Mutations in a nanobody designed against a Bacillales protein

The target was the branched-chain amino acid ABC transporter substrate-binding protein from Bacillales.

Target sequence: MTVLEVDQIDGMGKSQDGRQLLFMISDHLDWEQEGEHLLVLQEKINAYLSFIESEQYADHYPDEPFHEFVIEIHFLHAPSGKCEEFLSVVGEQLQPFHISIAVGE

Starting nanobody, numbered sequentially: QVQLQESGGGLVQPGGSLRLSCAASGSASDYFKLGWYRQAPGKQRELVAAILLNGIASYADSVKGRFTISRDNAKNTVYLQMNSLKPEDTAVYYCTAFRRLDLKLYWGQGTQVTVSS

All structures and binding outcomes were predicted by computation, and none came from experiment.

Trial 1. R100H+L103Q altered CDR3 of the starting nanobody, the initial parent sequence. R100 had formed a salt bridge with target E53, and L103 had rested against target Q42, I45, F86 and V90. The pair was predicted to weaken binding greatly. No reliable complex emerged, possibly because the charge pair and a largely hydrophobic contact were compromised together.

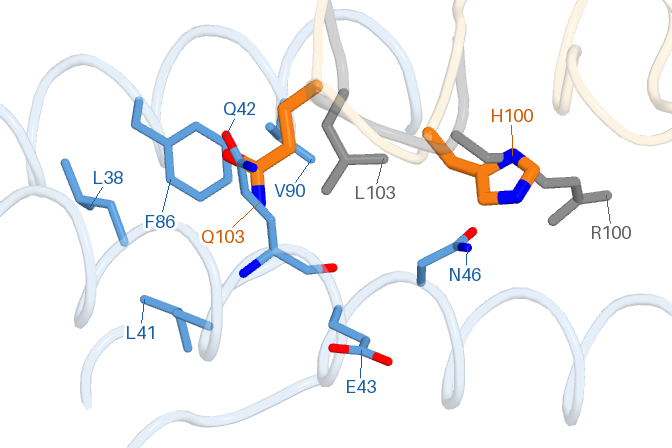
R100H+L103Q is overlaid on the parent pose near target Q42, N46, F86 and V90, with old side chains gray, new ones orange and target residues blue. These views use one predicted model apiece and draw its polar contacts as dashes; the text follows the consensus of the predictions, so the two can differ.

Trial 2. F32W+F98Y changed two aromatic residues: F32 in CDR1 had contacted target L49 and L94, and F98 in CDR3 had contacted target V90 and Q93. The mutations were expected to hurt severely. The nanobody could not be placed with confidence. Extra bulk or polarity may have suited these helical surfaces poorly.

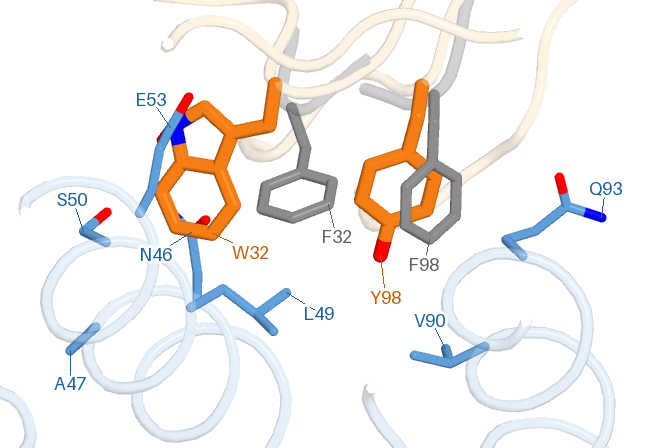
F32W+F98Y is overlaid on the parent pose near target L49, E53, V90 and Q93.

Trial 3. K33Y replaced a CDR1 lysine that had lain against target Q93 and hydrogen-bonded to its side chain and backbone. It was predicted to strengthen binding and entered the parent sequence. Y33 kept the bond to the backbone and reached target F97, suggesting a benefit from combining polar and aromatic contacts. Binder F32 gained target I99 and F98 traded target V90 for L94, while I56 and L103 lost target F97 and F86, respectively.

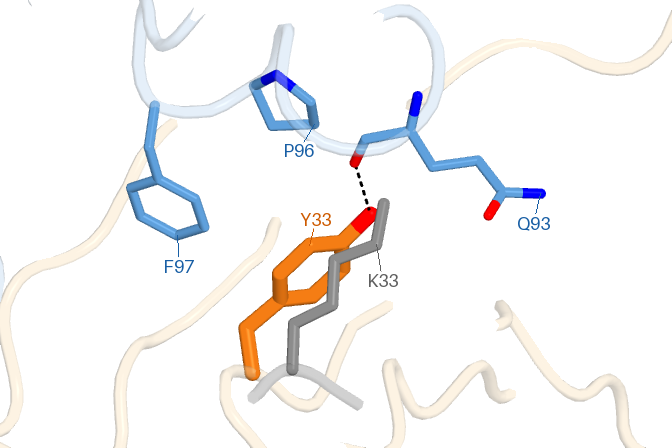
K33Y is shown with target Q93, P96 and F97.

Trial 4. N54D+L103F involved CDR2 residue N54, which had hydrogen-bonded with target E53, and L103, then against target Q42, I45, N46 and V90. Much weaker binding was predicted. F103 added target L49 and F86, but D54 scarcely reached target E53, and binder F32 and F98 lost contacts. Repulsion between the two carboxylates was plausible, although neither mutation was isolated.

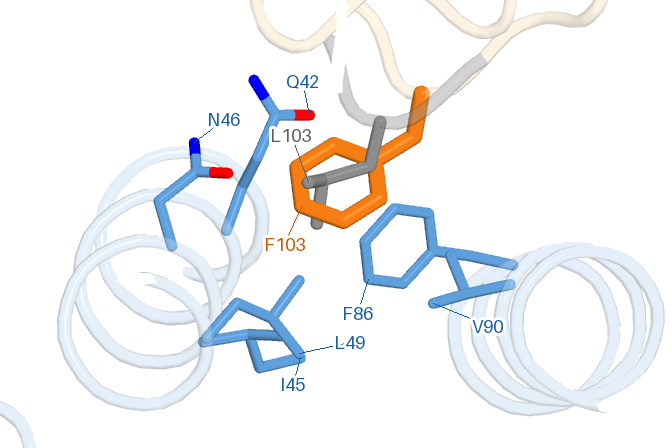
L103F is shown with target Q42, I45, N46, L49, F86 and V90.

Trial 5. N54L+F98Y replaced the asparagine bonded to target E53 and the ring lying against target Q93 and L94. This combination was expected to hurt substantially. L54 still met target E53 but no longer bonded to its backbone, as expected without a side-chain amide. Y98 lost target L94, and the Y33 bond moved from the backbone of target Q93 to its side chain. Any of these shifts could have contributed.

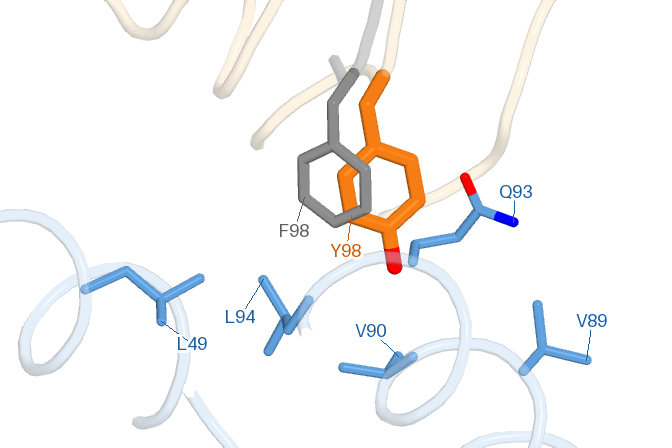
F98Y appears beside target L49, V90, Q93 and L94.

Trial 6. L101S changed a CDR3 residue whose backbone had hydrogen-bonded to target Q42. Predicted binding was essentially unchanged, and the parent sequence was retained. S101 made the same bond, suggesting that the side chain mattered little, although binder S58 stopped packing against target P96.

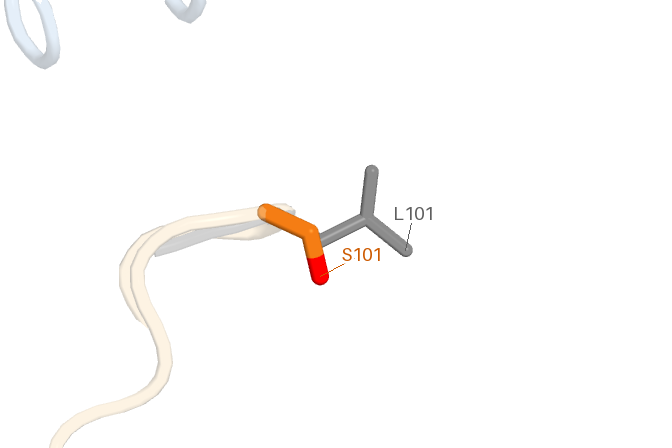
L101S is shown with no target residue near enough to draw.

Trial 7. In F32I+L53F, the original F32 had contacted target L49, E53, L94 and I99, while the backbone of L53 in CDR2 had bonded to target E53. The pair was predicted to weaken binding. Both new residues only grazed the target, although binder R100 gained a bond to target N46. The shorter, branched isoleucine probably could not fill the ring's space, but L53F may also have contributed.

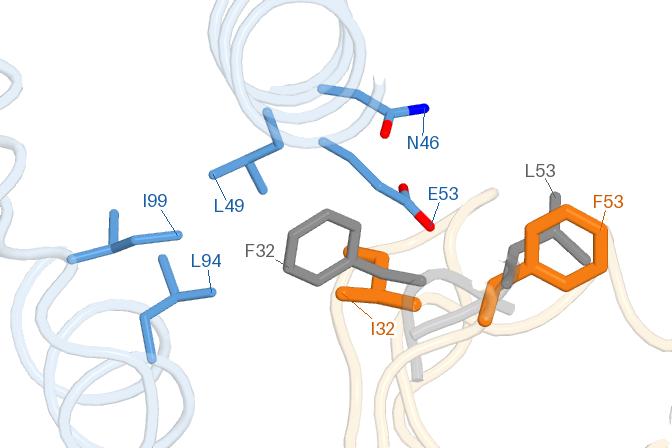
F32I+L53F is shown with target N46, L49, E53, L94 and I99.

Trial 8. F32Q+L105F exchanged the same CDR1 ring along with a CDR3 leucine that had touched target Q93. It was expected to hurt greatly. No dependable binding pose was obtained. A polar amide would plausibly fit poorly among target L49, L94 and I99, though the effect of L105F could not be separated.

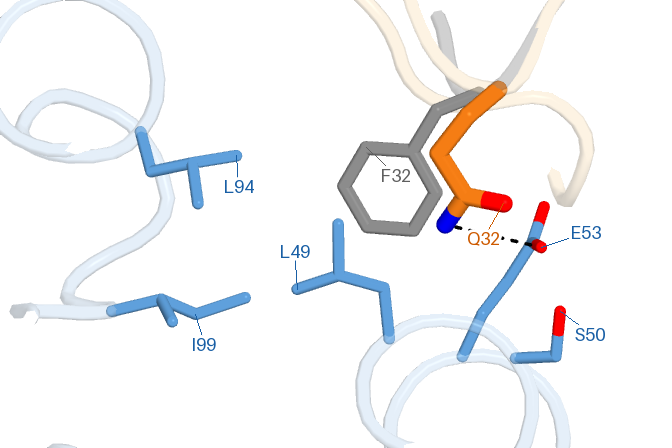
F32Q appears near target L49, S50, E53, L94 and I99.

Trial 9. L52M+I56R altered CDR2, where L52 had rested on target F97 and I56 had only skimmed target E55 and F97. The mutations were expected to help, and both joined the parent sequence. M52 preserved the contact with target F97, and R56 formed a salt bridge with target E55, while R100 lost a bond to target S50. The new charge pair offered a likely explanation, but neither mutation was tested alone.

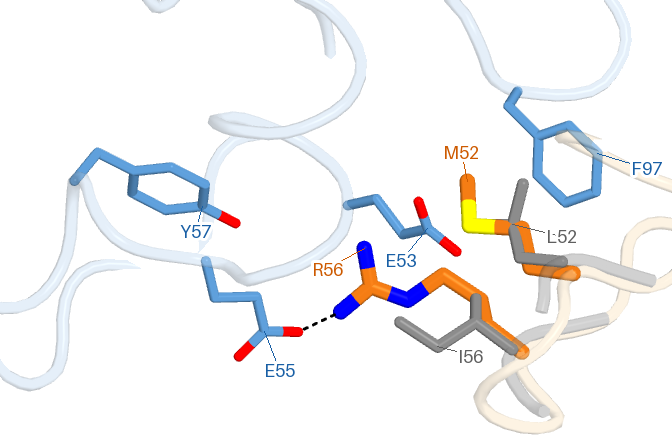
L52M+I56R is shown with target E53, E55, Y57 and F97.

Trial 10. N54Y+L105Y introduced two tyrosines. N54 had bonded to the backbone of target E53, and L105 had met target Q93 through packing and a hydrogen bond from its own backbone. Binding was predicted to weaken sharply. Y54 lay against target E53 and S54, and Y105 against target Q93, but both hydrogen bonds disappeared. New bonds elsewhere apparently did not compensate.

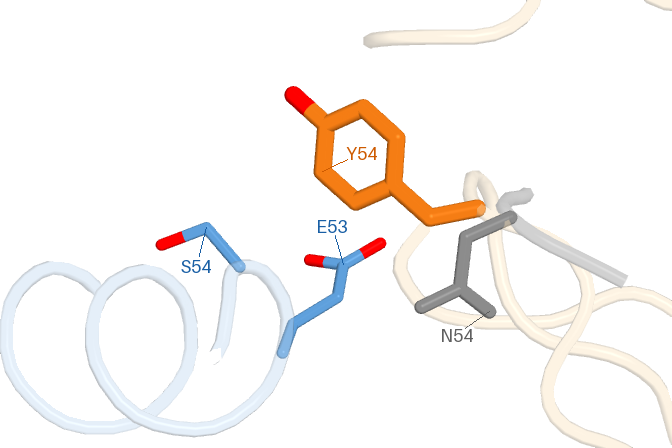
N54Y appears beside target E53 and S54.

Trial 11. Y33A+R56K replaced the tyrosine engaging target Q93 and F97 and the arginine paired with target E55. The pair was expected to hurt. A33 still touched target F97 but lost the bond to Q93, and binder F32 lost target E53 and I99. K56 made no salt bridge, suggesting that positive charge was insufficient without arginine's reach and geometry.

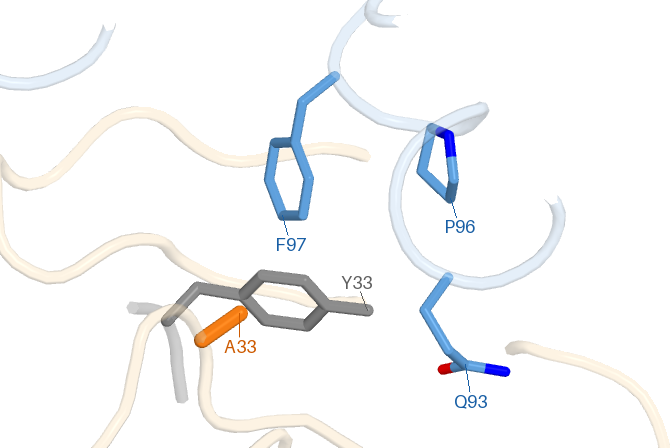
Y33A is shown with target Q93, P96 and F97.

Trial 12. Y33P changed only the residue that had bonded to the backbone of target Q93 and rested on target F97. It was predicted to weaken binding greatly. P33 retained only the F97 contact, and binder L105 also lost its bond to target Q93. Proline's constrained backbone may have added to the cost of removing the tyrosine.

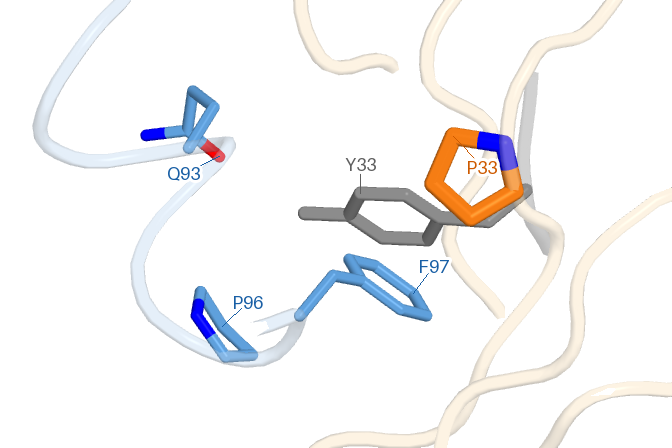
Y33P is shown with target Q93, P96 and F97.

Trial 13. F98E+L101F modified CDR3, where F98 had contacted target Q93 and L94 and the L101 backbone had bonded to target Q42. Weaker binding was predicted. F101 kept its bond, whereas E98 lost target L94 and L105 lost its bond to target Q93. A carboxylate was probably a poor match for this partly hydrophobic site.

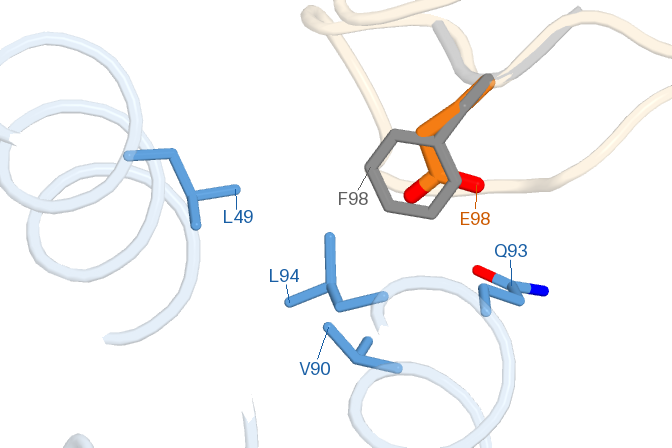
F98E appears near target L49, V90, Q93 and L94.

Trial 14. F98Y+L105I substituted the ring against target Q93 and L94 and the leucine bonded to target Q93. The mutations were expected to hurt. Both new residues preserved the packing contacts, but the backbone bond at position 105 was absent. Isoleucine branches close to the backbone and may have disturbed that geometry, although a cost from the tyrosine hydroxyl remained possible.

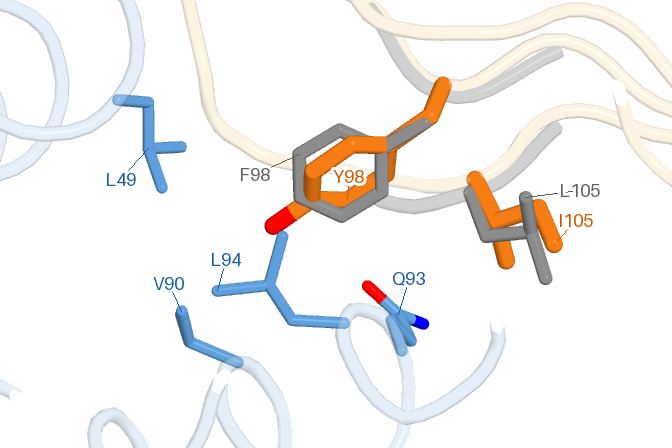
F98Y+L105I is shown with target L49, V90, Q93 and L94.

Trial 15. L105H replaced only the leucine that had packed against target Q93 and bonded to it through the backbone. The mutation was predicted to weaken binding severely. H105 still touched target Q93 and bonded through its side chain instead. The backbone bond may have been preferable, but the contacts did not explain so large an effect.

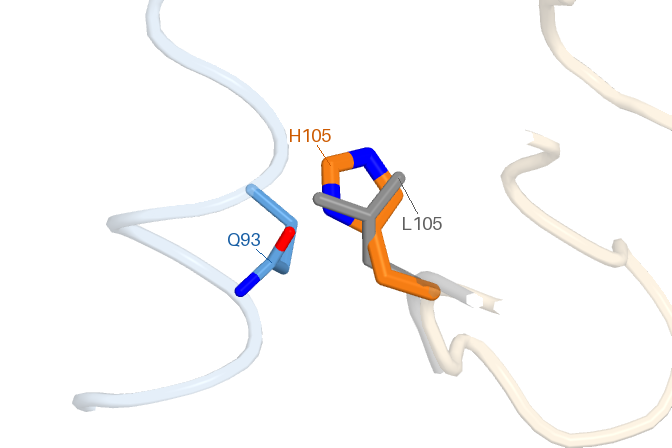
L105H appears beside target Q93.

Trial 16. F98V placed a smaller hydrophobic residue where the ring had met target Q93 and L94. It was expected to hurt. V98 hardly reached target Q93, L105 lost its bond to that residue, and L103 traded target Q42 for L49, while Y33 gained target P96. The ring probably both filled space and positioned CDR3.

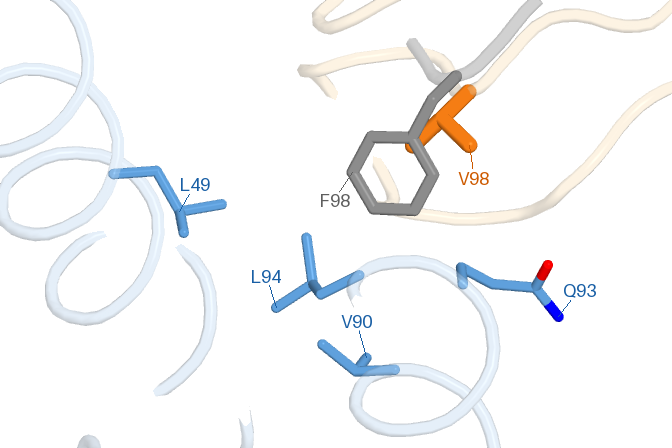
F98V is shown with target L49, V90, Q93 and L94.

The best design carried K33Y+L52M+I56R. Its interface was modelled with confidence, and it was predicted to bind far more strongly than the starting nanobody.

Final sequence: QVQLQESGGGLVQPGGSLRLSCAASGSASDYFYLGWYRQAPGKQRELVAAIMLNGRASYADSVKGRFTISRDNAKNTVYLQMNSLKPEDTAVYYCTAFRRLDLKLYWGQGTQVTVSS

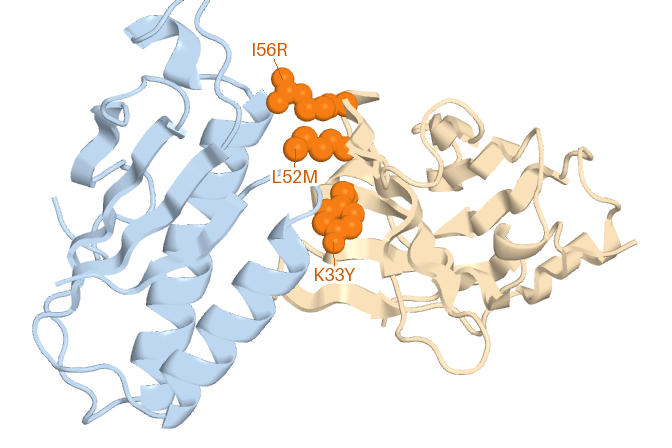
The final complex is shown with the target pale blue, the binder pale orange and the mutated side chains as orange spheres.

The predictions favored a binder that covered the target's hydrophobic surface: F32 against target L49, L94 and I99, F98 against target Q93 and L94, and L103 against target I45 and V90. Binder L47, A50, M52 and S58 met the target loop at P96 and F97. At position 33, tyrosine was the only residue tried that both reached target F97 and bonded to the backbone of Q93. The preferred polar contacts paired R56 and R100 with target E55 and E53, N54 with the backbone of target E53, and the backbones of L101 and L105 with target Q42 and Q93. Position 101 tolerated serine. The predictions disfavored proline at 33, valine at 98 and histidine at 105. Paired mutations argued, less directly, against replacing F32, N54 or either arginine, and against polar side chains at 98 and 103.